User: The target is a bacterial haloacid dehalogenase: MIKKSFLKKIKSDLETYQAERNRIINASRDILQASKSAIFALHRNDLKEAQKSLSVAEAEIAKLNKSYNKNNRLRFEGSYKAGLEEYVEAKTFAQFMSGKTLDQLPIASIGPEEYINGLTDLTGELVRQAVLQATKGNYKVLENYRAFTEEIVGFMLTLYLTGSSRQKFDDAKRNLKRLEQIIYEVKLRG

The starting design is a 66-residue minibinder: LTEEQAEALADGLLDAFELFRKEFGKDSPSNEDELDFFVAQVLELTGGSVPEETIRAYALVFFGPN

Where do they meet?

Expert: The site is helical. Binder helix 1 lies against target F40, H43, R44, L132 and T135, the following loop reaches target K36 and R128, and helix 3 meets target V131 and I182. None of these binders has been made or tested; all structures and binding effects are predicted.

User: Is the L13V mutant better, worse or tied?

Expert: Worse, as predicted. Binder L13, in helix 1, only grazes target V131 and L132. The valine cannot be placed reliably, so contacts do not explain the loss. The start remains our template, the best design so far.

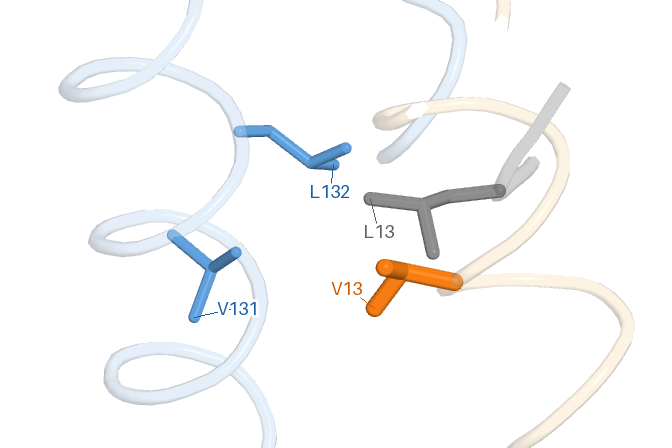
L13V near target V131 and L132, with the old side chain gray, the new one orange and target residues blue. Dashes in these pictures mark polar contacts in a single prediction; some don't hold up in repeat predictions, and the text doesn't count them.

User: Does the A6R mutant hold the target more tightly?

Expert: Seemingly yes, its predicted grip tightens. Both residues rest against target T135 from helix 1, so the reason is unclear. A6R joins the template.

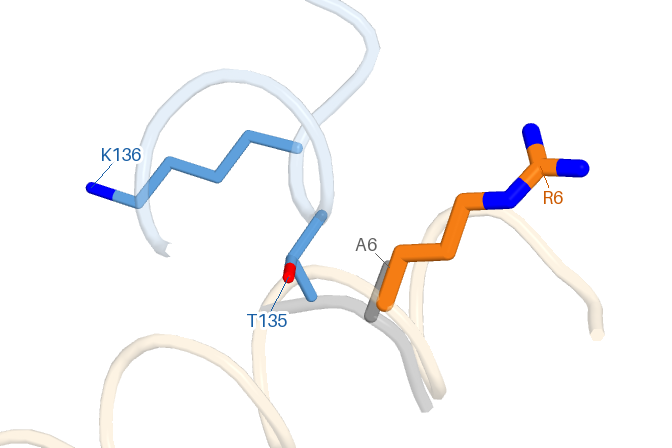
A6R beside target T135 and K136.

User: Would L9T strengthen the grip?

Expert: No, it weakens the modelled grip. This helix 1 position still touches target T135, but the shorter, polar threonine may cover it less well. The template keeps L9.

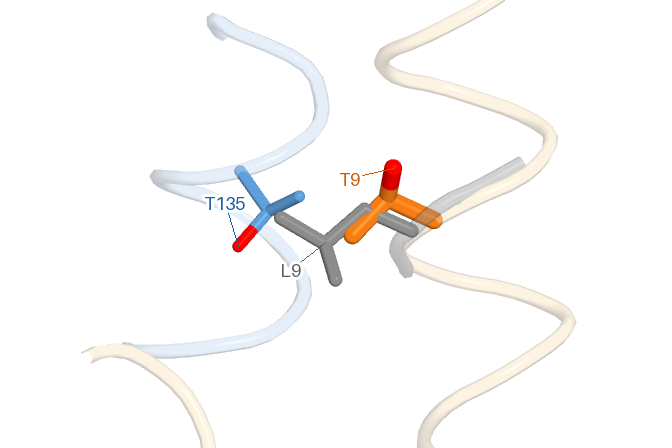
L9T beside target T135.

User: Does R21W make the binder stick better?

Expert: Yes, predicted binding improves greatly. In helix 1, arginine lies against target K36 and F40, its positive charge close to the lysine's. Tryptophan keeps both contacts and adds target L32 and Q33, while binder D27 gains a salt bridge to K36. Broader packing and less repulsion probably both help. R21W is carried forward.

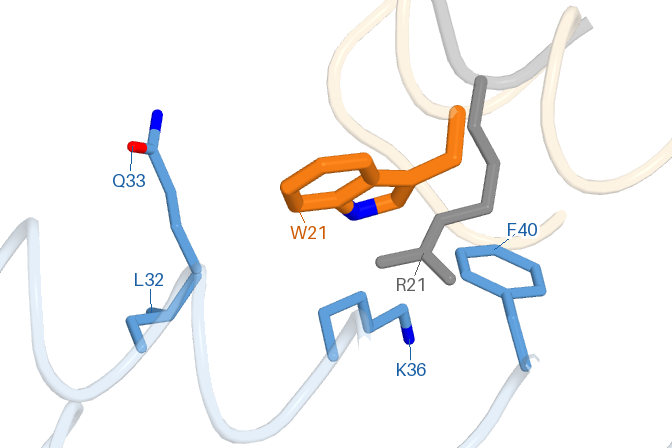
R21W with target L32, Q33, K36 and F40.

User: How would you tag F17Y+P65L: better, worse or tie?

Expert: Better, by prediction. In helix 1, tyrosine preserves the ring's packing against target F40 and R128 and adds hydrogen bonds to target K36, E125 and R128. In the binder's tail, P65 brushes target R178 whereas L65 has no lasting contact, and the G64 backbone gains a hydrogen bond to R178. The new hydroxyl plausibly suits its charged surroundings, but neither mutation is isolated. Both enter the template.

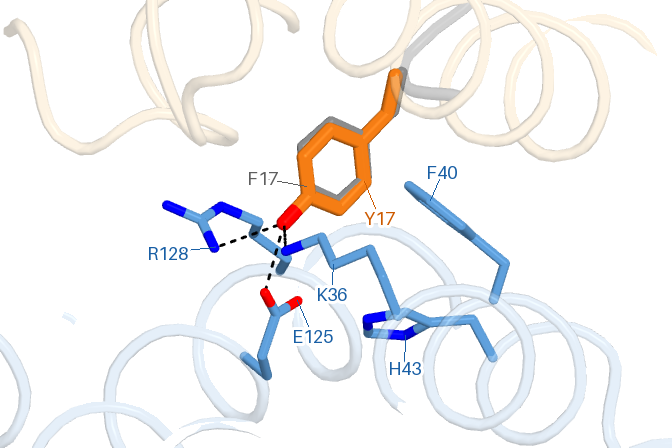
F17Y among target K36, F40, E125 and R128.

User: Does the D27F mutant hold on more tightly?

Expert: Seemingly not; its computed grip loosens. This loop position trades a salt bridge with target K36 for simple packing, and binder Y17 loses its hydrogen bond to that lysine. These losses apparently outweigh removing a negative charge near target E125. D27 stays.

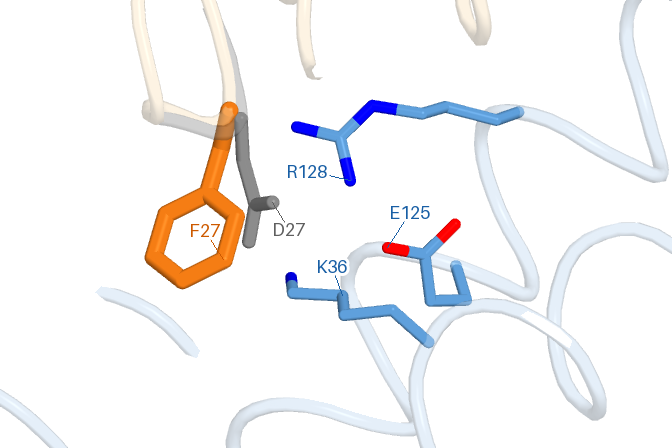
D27F near target K36, E125 and R128.

User: Would W21Y+Y58F strengthen binding?

Expert: No, predicted binding stays roughly level. Binder Y21 keeps target K36 and F40 but misses L32, while F58, in helix 3, touches target T135 as tyrosine does. A smaller aromatic ring at 21 seems adequate in this pairing. The template is unchanged.

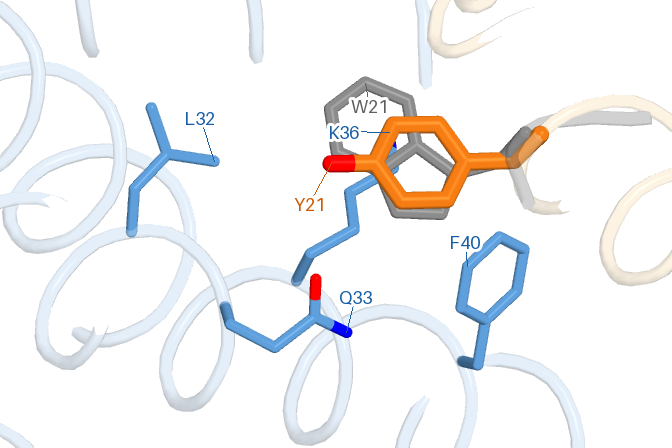
W21Y with target L32, Q33, K36 and F40.

User: Does N66S help the binder stick?

Expert: No, modelled binding is about the same. Neither residue at the binder's C-terminus stays in contact with the target, and N66 is retained.

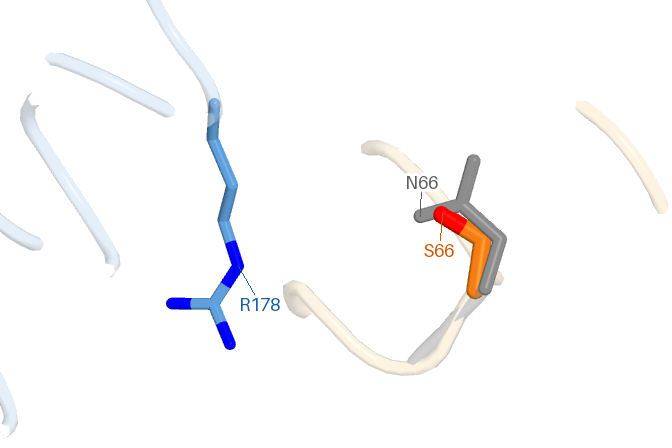
N66S near target R178.

User: Is Y58S better, worse or a tie?

Expert: A predicted tie. Serine gives up the ring's contact with target T135 and only skims V131, suggesting that this ring contributes little. The template keeps Y58.

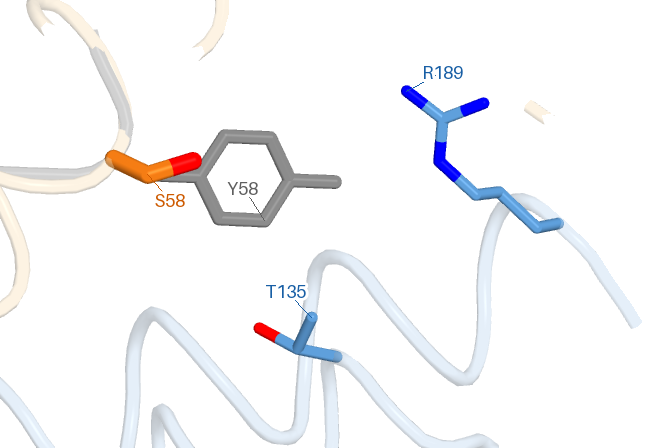
Y58S with target T135 and R189.

User: Does the E7Q mutant grip more tightly?

Expert: Seemingly not; its predicted grip is similar. Both side chains lean on target K136 from helix 1, so the negative charge appears dispensable. E7 remains.

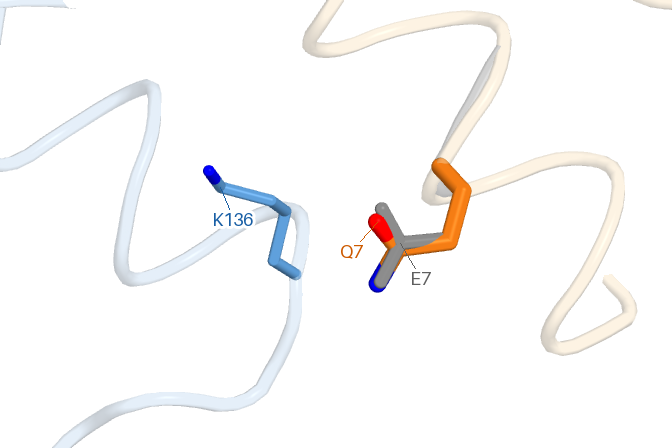
E7Q beside target K136.

User: Would L14Q+F62W strengthen the hold?

Expert: No, it is predicted to weaken it. Binder L14, in helix 1, sits against target H43, R44 and L132, and glutamine loses H43. In helix 3, W62 keeps phenylalanine's contacts with target R128, V131 and L132 and adds a backbone hydrogen bond to R128. Binder Y17 and Y58 gain contacts, but E7, A10 and L13 lose some. Polarity at 14 or bulk at 62 may unsettle helix 1, though the two cannot be separated. Neither is kept.

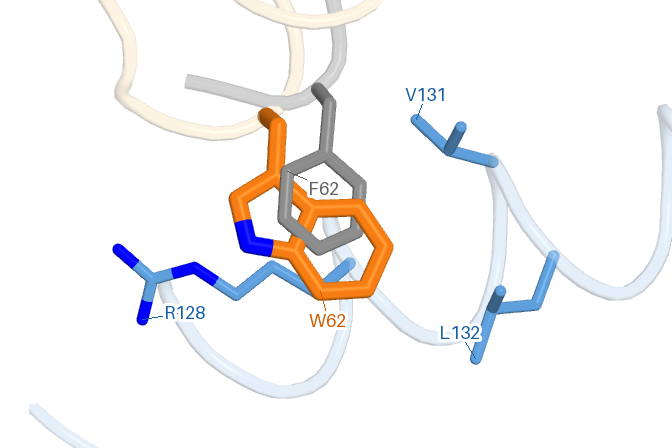
F62W against target R128, V131 and L132.

User: Does E7Y make it stick better?

Expert: No, computed binding stays about where it is. Tyrosine touches target K136 as glutamate does, and a new hydrogen bond from binder S28 to target R128 brings no evident benefit. The template stands.

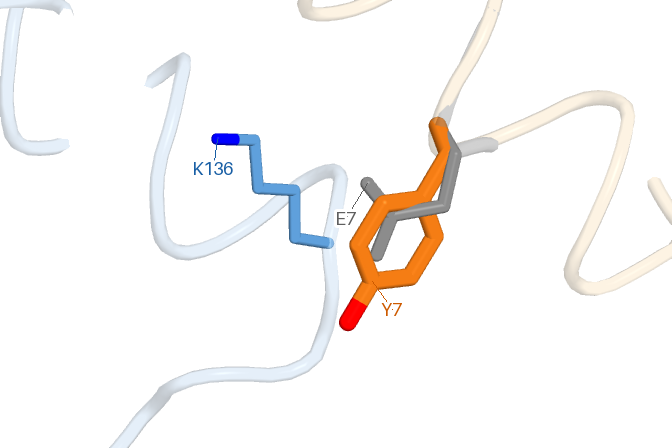
E7Y beside target K136.

User: Which tag fits Y17W+G64Y: better, worse or tie?

Expert: Worse, in the predictions. Binder W17 lies against target F40, H43 and R128 but lacks tyrosine's hydrogen bonds. In the tail, Y64 swaps glycine's backbone hydrogen bond to target R178 for one to the target G124 backbone, and contacts V127 and R178. Binder V61 also loses target I182. The missing Y17 bonds are a plausible cause, though G64Y may share the blame. Both are dropped.

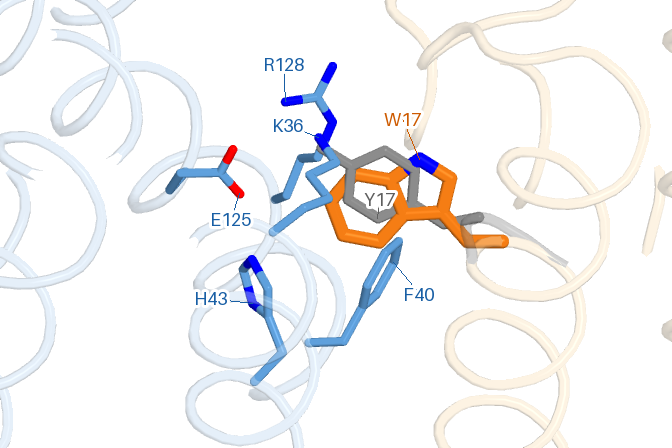
Y17W among target F40, H43, E125 and R128.

User: Does the R6A mutant hold the target more firmly?

Expert: Seemingly not; its modelled grip stays similar. Either residue touches target T135. Arginine's earlier advantage does not show in this template, perhaps because other contacts now matter more. R6 stays.

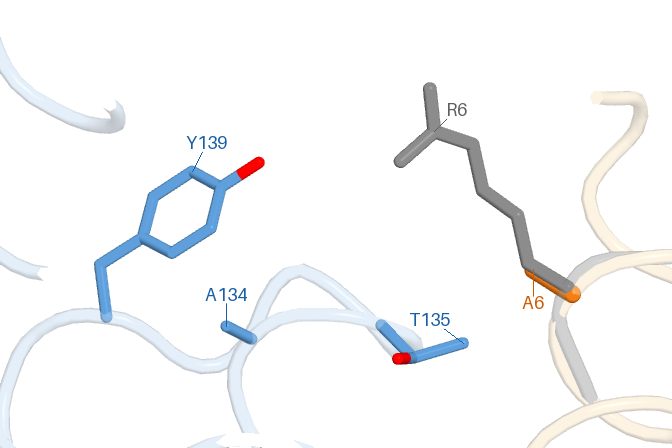
R6A near target A134, T135 and Y139.

User: Would N66M strengthen the grip?

Expert: No, computed binding stays roughly where it is. Methionine, like asparagine, finds no lasting target contact at the binder's end, and the template keeps N66.

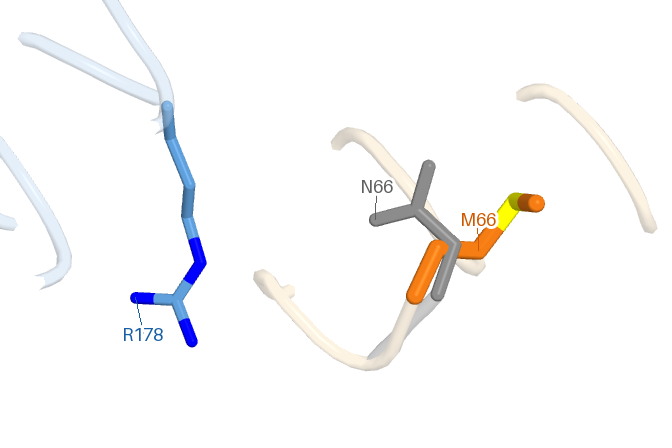
N66M near target R178.

User: Does R6E+Y17E make the binder stick better?

Expert: No, predicted binding is far weaker. Binder E6 still touches target T135. Binder E17 forms a salt bridge with target R128, but loses tyrosine's hydrogen bonds and brings a negative charge near target E125. That may explain much of the drop, although R6E could contribute. Neither is adopted.

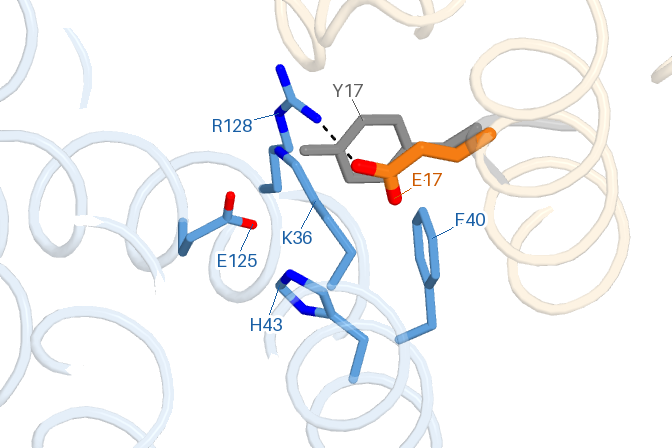
Y17E among target K36, F40, E125 and R128.

User: Is K22Q better, worse or tied?

Expert: Tied, as computed. Neither side chain at this helix 1 position engages the target steadily, and K22 remains.

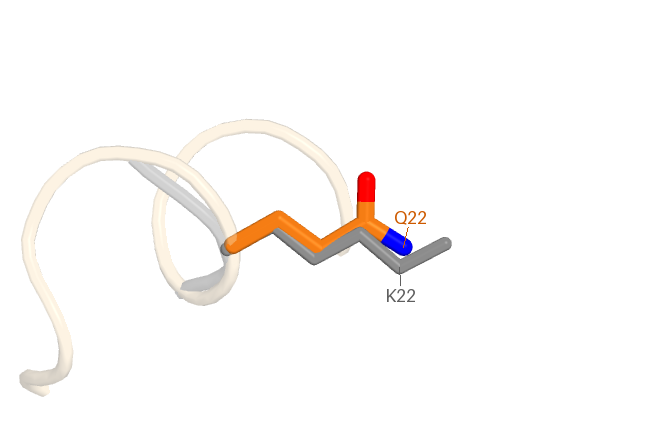
K22Q, with no target residue close enough to be drawn.

User: Which design is best overall?

Expert: The one carrying A6R+F17Y+R21W+P65L, predicted to bind far better than the start, with a confidently modelled interface: LTEEQREALADGLLDAYELFWKEFGKDSPSNEDELDFFVAQVLELTGGSVPEETIRAYALVFFGLN

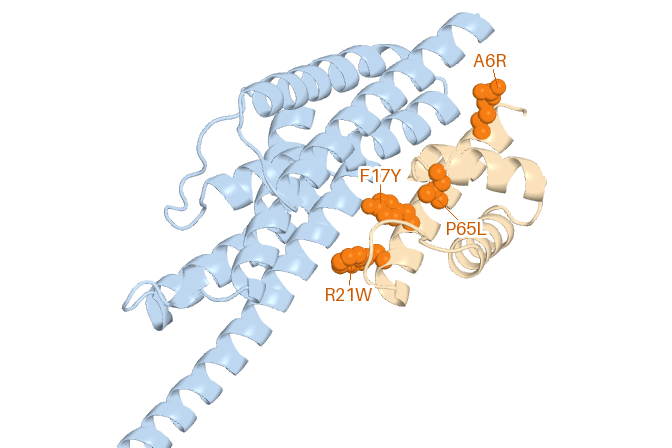
The final complex, with the target pale blue, the binder pale orange and side chains that differ from the start as orange spheres.

User: What does this target want from a binder?

Expert: The predictions favor an aromatic ring at binder position 21, over target K36 and F40, and aspartate at 27 to pair with K36. They also favor tyrosine at 17, bonding to target K36, E125 and R128, although that evidence comes from paired mutations. Binder L9, L13, L14 and F62 supply nonpolar packing, while D15 and E18, never varied, form salt bridges with target R44.

Binder positions 7, 22, 58 and 66 tolerate the substitutions tried, and the benefit of R6 depends on context. The predictions argue against threonine at 9, valine at 13, arginine at 21 and phenylalanine at 27. Less certainly, they disfavor tryptophan or glutamate at 17, and a polar 14 combined with a bulkier 62.